# A helical minibinder against a response regulator

Target, a Terrabacteria-group response regulator with a CheY-like receiver domain and a winged-helix DNA-binding domain (the sequence may cover just one domain): MDIPGRRARVNGVDVDLTKREFDLLAVLAEHKTAVLSRAQLLELVWGYDFAADTNVVDVFIGYLRRKLEAGGGPRLLHTVRGVGFVLRMQ

Starting binder, 72 residues: MSAEDAYQDIIEGLIKDLSKPGLSEKELKKIVKKKMKELEKLAKKYGLSEEIKKRQADDIMKVYENYLKKLQ

This is the structural model for those sequences.
Amino acid sequence: MDIPGRRARVNGVDVDLTKREFDLLAVLAEHKTAVLSRAQLLELVWGYDFAADTNVVDVFIGYLRRKLEAGGGPRLLHTVRGVGFVLRMQ
Amino acid sequence: MSAEDAYQDIIEGLIKDLSKPGLSEKELKKIVKKKMKELEKLAKKYGLSEEIKKRQADDIMKVYENYLKKLQ
Repeated sequence: MDIPGRRARVNGVDVDLTKREFDLLAVLAEHKTAVLSRAQLLELVWGYDFAADTNVVDVFIGYLRRKLEAGGGPRLLHTVRGVGFVLRMQ
Repeated sequence: MSAEDAYQDIIEGLIKDLSKPGLSEKELKKIVKKKMKELEKLAKKYGLSEEIKKRQADDIMKVYENYLKKLQ
């Protein structure tokens, strides 16, 4: 993954992410191995724009996961039930 | 701005509107109907394929169903 160039690759293949999907992935990658809560992701990616009881994070996690796993690639984006989400290689 | 970026702005707006407190089922349906019209305009502007249009409509309905379930 190349955050400065705003490029994402899985197994050497470029993944075409939207602006928001890339921002979400970049935040997760910057905190690699840390589990980020929905509230943390909401603030870091969407700022102050959404009510605390929104599901926008979950919706975009779904978009991102689908693109990262397209073509049978490795599972990189993990849900930690009751806690949040984490990006890790295995 | 790409067509997919513009679509996701509509999805964010949808989620903001559906997240307002005290909405009835009728009000949720009105919000969805308005966003579906915005999607039709987007599809026309960017020349989106029928496959993409169907995926976007399905996505909106999935979001709507989540909020409809919360009314119970």

The site centres on a hydrophobic patch of target Phe50, Val56, Val59, Phe60 and Tyr63, bordered by polar residues including Thr18, Arg20, Glu21, Asn55 and Lys67. The binder lays helix 1 across it, from Glu4 to Lys16, while helix 3 reaches target Tyr63 and Asn55. All structures and outcomes here are computed rather than measured, so real binding may differ.

Each step makes one change to the parent sequence, the best binder so far.

## Helix 1 and the flanking helix 3

Step 1. The predicted effect on binding of phenylalanine in place of Tyr7 is an increase. Either ring, on helix 1, only grazes target Tyr63, so local contacts do not explain why removing the hydroxyl helps. Elsewhere, binder Lys70 gains a hydrogen bond to the backbone of target Asp53, and binder Tyr67 lets go of target Asn55. Phe7 enters the parent sequence.

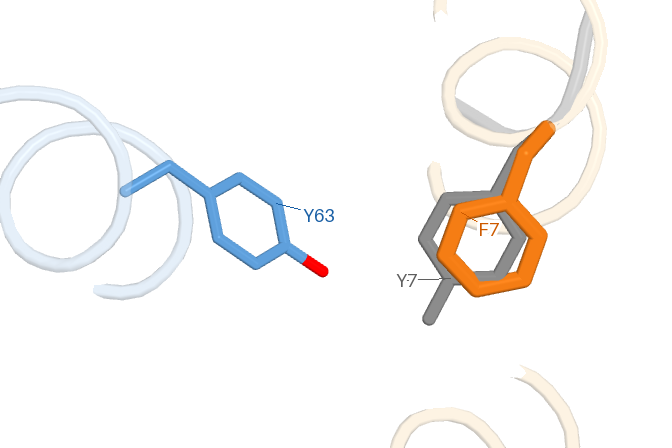
Phenylalanine in place of Tyr7 beside target Tyr63, with the old side chain gray, the new one orange and target residues blue. The close-ups each come from a single predicted structure, whose polar contacts are dashed; only those that persist from model to model count as bonds in the text.

Step 2. The mutant has leucine in place of Val63; predicted binding is preserved. The longer side chain on helix 3 just reaches target Asn55 and Val59, and binder Tyr67 regains its hydrogen bond to Asn55. However, binder Asp59 and Lys70 lose hold of target Tyr63 and Asp53, respectively. Gains and losses may cancel, and Val63 stays.

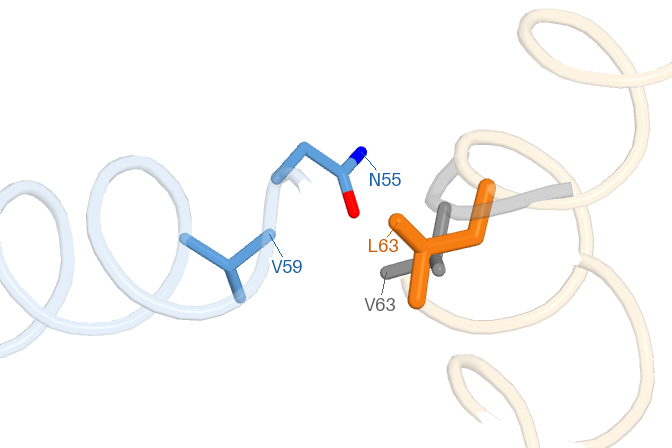
Leucine in place of Val63, with target Asn55 and Val59.

Step 3. Here tyrosine in place of Met1 is examined, and modelled binding is diminished by it. The methionine at the binder's N-terminus brushes target Lys19, whereas tyrosine finds no lasting partner. So faint a contact hardly explains the loss. Met1 is kept.

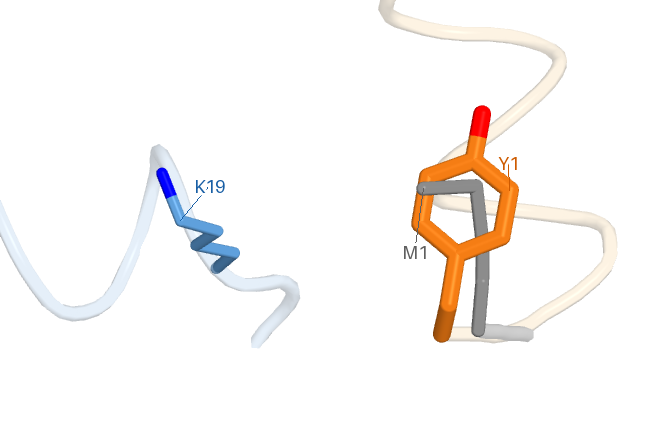
Tyrosine in place of Met1, with target Lys19.

Step 4. For threonine in place of Ile52, no difference in binding is predicted. Neither side chain engages the target from this part of helix 3, which may be why a smaller, more polar residue is tolerated. The parent sequence stands.

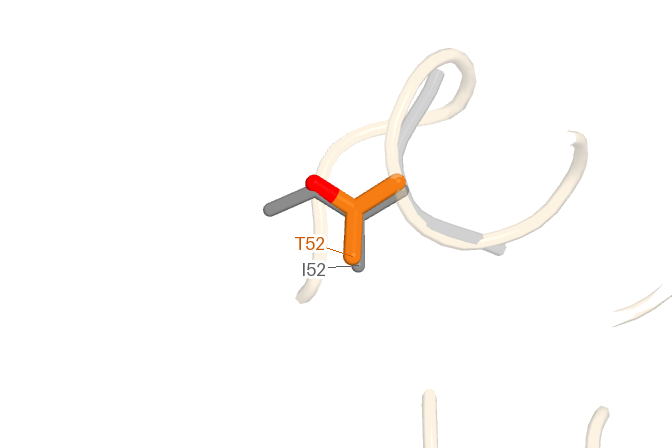
Threonine in place of Ile52, with no target residue near enough to draw.

Step 5. With glutamine in place of Lys70, computed binding is preserved. The hydrogen bond from the end of helix 3 to the backbone of target Asp53 gives way to a glancing contact with target Asn55. That bond appears dispensable, making it an unlikely sole cause of the gain in step 1. Lys70 stays.

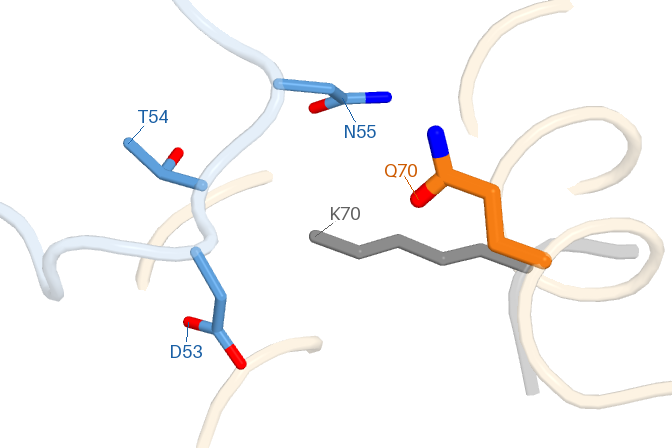
Glutamine in place of Lys70, with target Asp53, Thr54 and Asn55.

## Along the face of helix 1

Step 6. Here methionine in place of Lys16 is examined, and predicted binding is greatly diminished. Lysine lies against Asp49 and Phe50 in a target loop, while methionine settles against target Tyr48 and Val56. Binder Glu12 and Ile15 also lose Phe50, and binder Asp59 loses its hydrogen bond to target Tyr63. The hydrophobic replacement seems to favor a different niche at the expense of the packing around Phe50. The change is dropped.

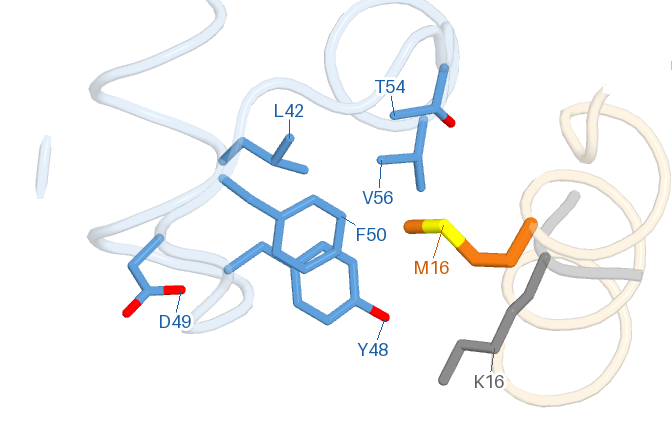
Methionine in place of Lys16, with target residues including Tyr48, Asp49, Phe50 and Val56.

Step 7. The expected effect on binding of histidine in place of Phe7 is nil. The light touch on target Tyr63 disappears without cost, suggesting that this contact is not what matters at position 7. The parent sequence keeps Phe7.

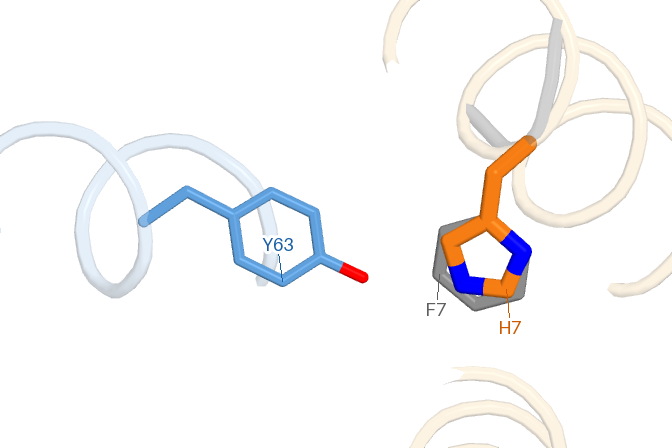
Histidine in place of Phe7, with target Tyr63.

Step 8. The mutant carries histidine in place of Lys16; modelled binding is preserved. Histidine gives up target Asp49 but still rests against Phe50. Set beside methionine, this suggests that keeping Phe50 covered matters more than having a full positive charge near Asp49. Lys16 remains.

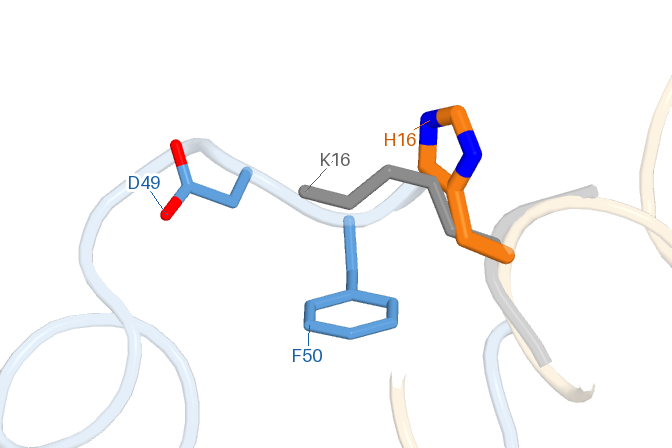
Histidine in place of Lys16, with target Asp49 and Phe50.

Step 9. Here glutamine in place of Glu4 is examined, and binding is predicted to be unaffected. Glutamate forms a salt bridge with target Lys67 but sits near the like charge of target Glu21. Neutral glutamine hydrogen-bonds to Lys67 and keeps the contact with target Thr18, so lost attraction may be offset by relieved repulsion. Glu4 stays.

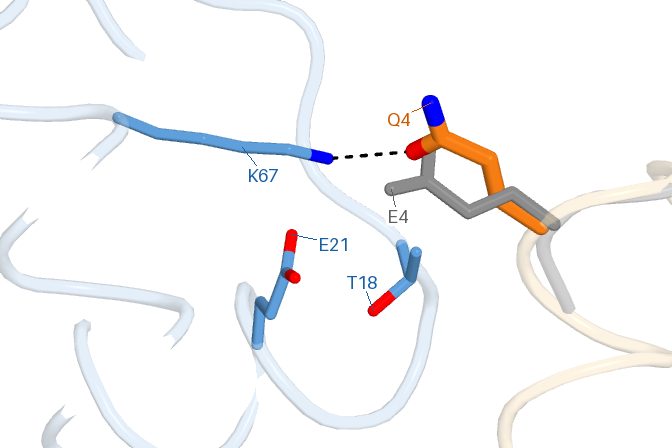
Glutamine in place of Glu4, with target Thr18, Glu21 and Lys67.

Step 10. For tryptophan in place of Glu4, the computed difference in binding is negligible. The bulky ring only skims target Thr18, and both the salt bridge and the nearby repulsion are gone. This edge position appears to contribute little on balance, and the parent sequence is unchanged.

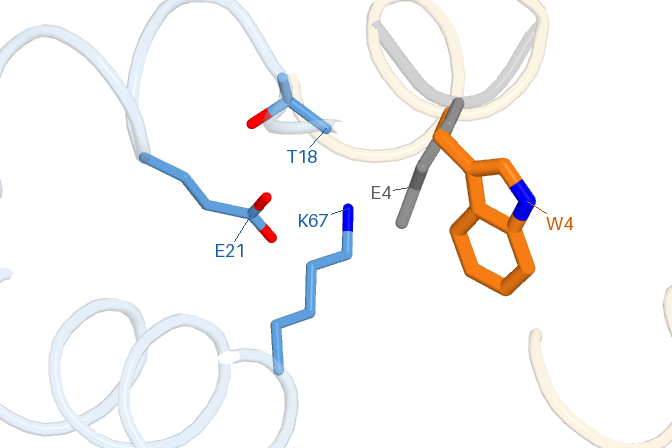
Tryptophan in place of Glu4, with target Thr18, Glu21 and Lys67.

Step 11. With valine in place of Ile11, predicted binding is preserved. Both branched hydrophobic residues sit loosely over target Val59, Phe60 and Tyr63, so trimming a carbon probably removes little useful packing. Ile11 is retained.

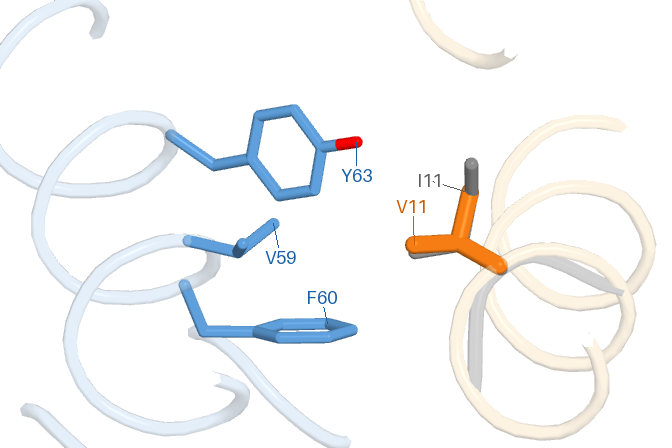
Valine in place of Ile11, with target Val59, Phe60 and Tyr63.

Step 12. Here proline in place of Phe7 is examined, and modelled binding falls sharply. Position 7 no longer reaches target Tyr63, and the binder shifts on the site. Binder Glu12 and Ile15 lose target Phe50, Ile15 also loses target Val59, and binder Arg55 approaches the like charge of target Arg66. New contacts from binder Asp59 to target Val59 and from binder Asn66 to target Asn55 do not compensate. Proline lacks the backbone hydrogen-bond donor a helix needs, so it probably distorts helix 1. It is discarded.

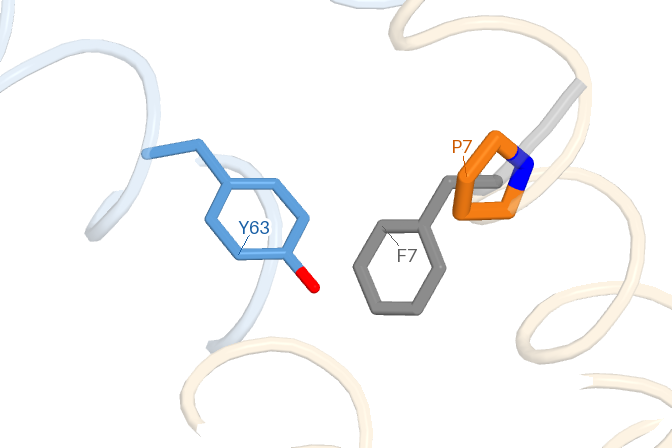
Proline in place of Phe7, with target Tyr63.

## Around target Asp53 and Asn55

Step 13. The predicted effect on binding of glutamate in place of Lys70 is negligible. Like glutamine, it loses the bond to the backbone of target Asp53 and only brushes target Asn55. Even charge reversal is tolerated, perhaps because side chains at this helix end can turn toward solvent. Lys70 stays.

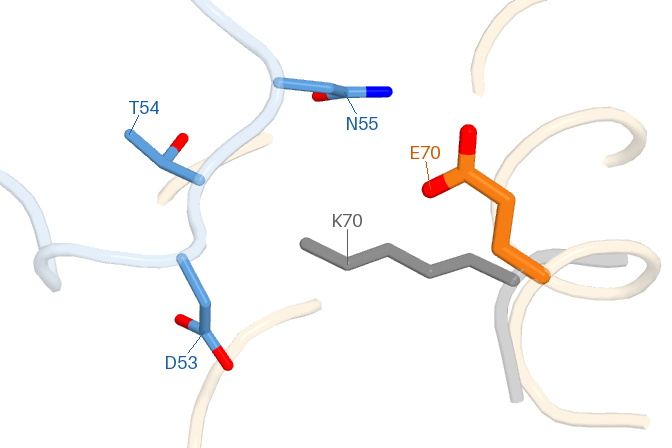
Glutamate in place of Lys70, with target Asp53, Thr54 and Asn55.

Step 14. The mutant has methionine in place of Asn66; predicted binding is enhanced. Asparagine has no stable partner on the target, whereas methionine extends from helix 3 to lie against target Asn55 and Val59. A long, flexible, nonpolar side chain plausibly suits this rim of the hydrophobic patch.

Helix 1 adjusts too: binder Ile11, Lys16 and Ser19 gain contact with target Phe60, Ala51 and Ala52, respectively. Binder Ile15 leaves target Phe50, and binder Lys70 loses its bond to the backbone of target Asp53. Met66 joins Phe7 in the parent sequence.

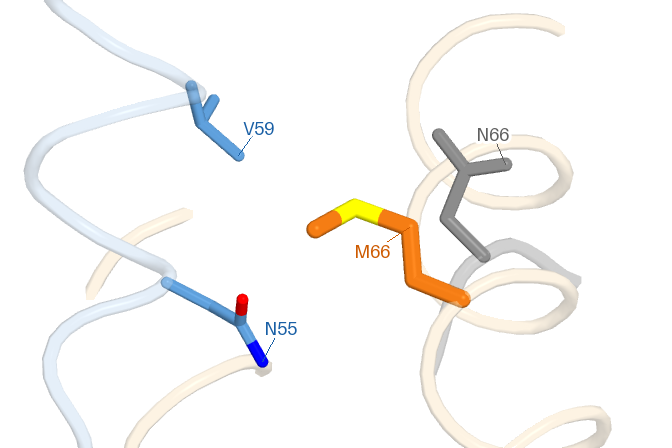
Methionine in place of Asn66, with target Asn55 and Val59.

Step 15. Here aspartate in place of Ser19 is examined, and computed binding is diminished by it. In the parent sequence, this helix 1 serine nestles against target Ala52 and hydrogen-bonds to the backbone and side chain of target Asp53. Aspartate bonds to target Thr54 instead, while binder Lys16 loses Ala51 and binder Tyr67 loses its bond and packing with Asp53. The likely cause is that a hydroxyl donor becomes a negative charge beside an acidic target residue. Ser19 is kept.

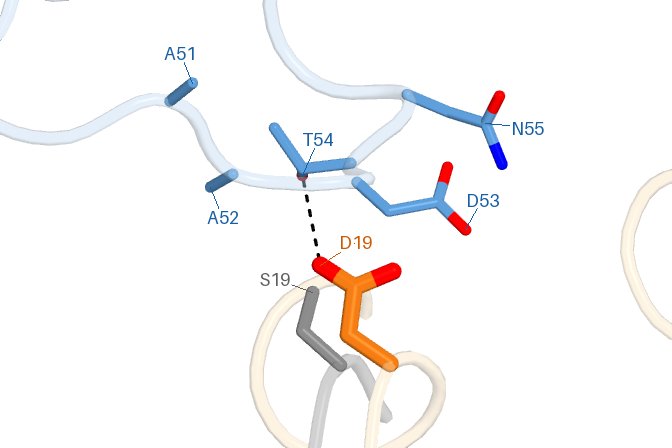
Aspartate in place of Ser19, with target Ala51, Ala52, Asp53, Thr54 and Asn55.

## The interface margin and the scaffold behind it

Step 16. The expected effect on binding of isoleucine in place of Phe7 is a decrease. The faint contact with target Tyr63 goes, and binder Ile11 comes away from target Phe60. Histidine loses Tyr63 harmlessly, albeit in the earlier parent sequence, so a flat ring may support neighboring packing better than a branched chain does. Phe7 stays.

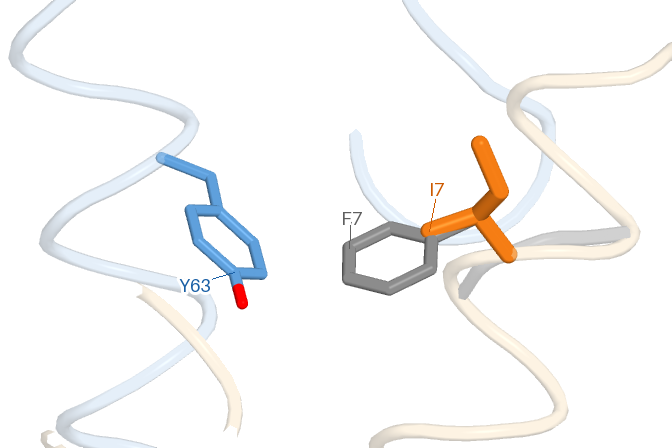
Isoleucine in place of Phe7, with target Tyr63.

Step 17. With asparagine in place of Asp58, modelled binding is preserved. Neither residue makes lasting contact with the target from this spot on helix 3, so removing the charge probably goes unfelt at the interface. The change is not carried forward.

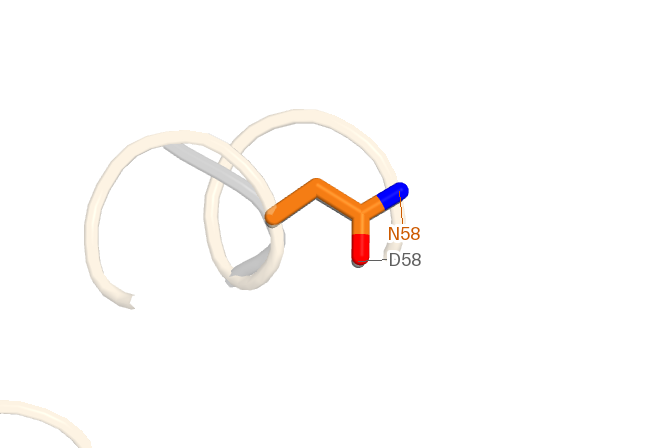
Asparagine in place of Asp58, with no target residue near enough to draw.

Step 18. Here lysine in place of Glu40 is examined, and predicted binding is unaffected. The position lies on helix 2, where neither side chain reaches the target, which likely explains the tolerance for a reversed charge. Glu40 remains.

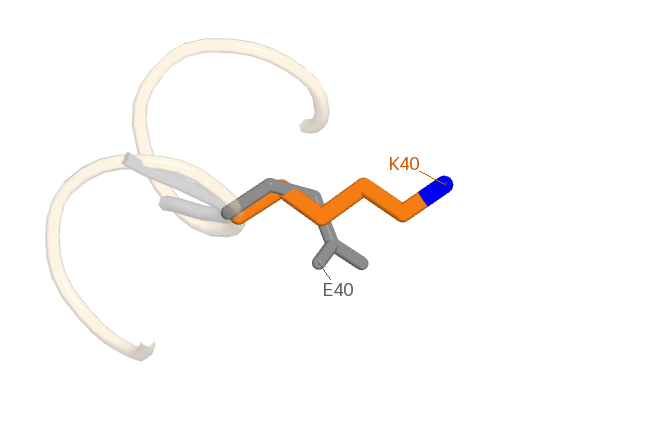
Lysine in place of Glu40, with no target residue near enough to draw.

## The whole interface

The best design carries phenylalanine in place of Tyr7 and methionine in place of Asn66. It is predicted to bind far better than the starting binder, and its interface is modelled with confidence.

Final binder: MSAEDAFQDIIEGLIKDLSKPGLSEKELKKIVKKKMKELEKLAKKYGLSEEIKKRQADDIMKVYEMYLKKLQ

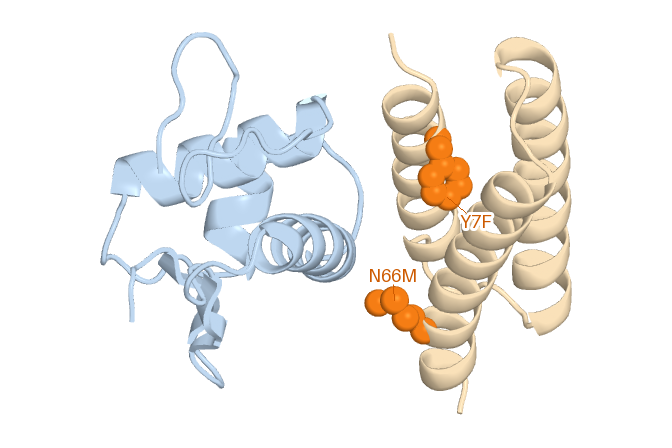
The final complex, with the target pale blue, the binder pale orange, and binder Phe7 and Met66 as orange spheres.

The predictions favor a helix that covers the target's hydrophobic patch and meets its polar border. Aliphatic binder Ile11 and Ile15 cover target Phe60, Val56 and Val59. Binder Gln8 hydrogen-bonds to target Thr18 and Glu21, binder Asp5 bonds to the backbone of target Lys19, and acidic binder Glu12 pairs with target Arg20 and bonds to Trp46. Of these binder positions only 11 is varied, so the case for the others rests on contacts alone.

At the target loop, the predictions favor lysine or histidine at binder position 16, lying against target Phe50, and a small hydrogen-bond donor such as serine at 19, facing target Asp53. On helix 3 they favor methionine at 66, reaching target Asn55 and Val59, beside binder Tyr67, which bonds to target Asp53 and Asn55. Binder position 7 does best with phenylalanine or histidine, despite little direct contact.

Binder positions 4, 40, 52, 58, 63 and 70 tolerate the changes tried, although Lys70 is tested only before it forms its final salt bridge with target Asp53. The predictions argue most strongly against proline at 7 and methionine at 16, and also against aspartate at 19, isoleucine or tyrosine at 7, and tyrosine at 1.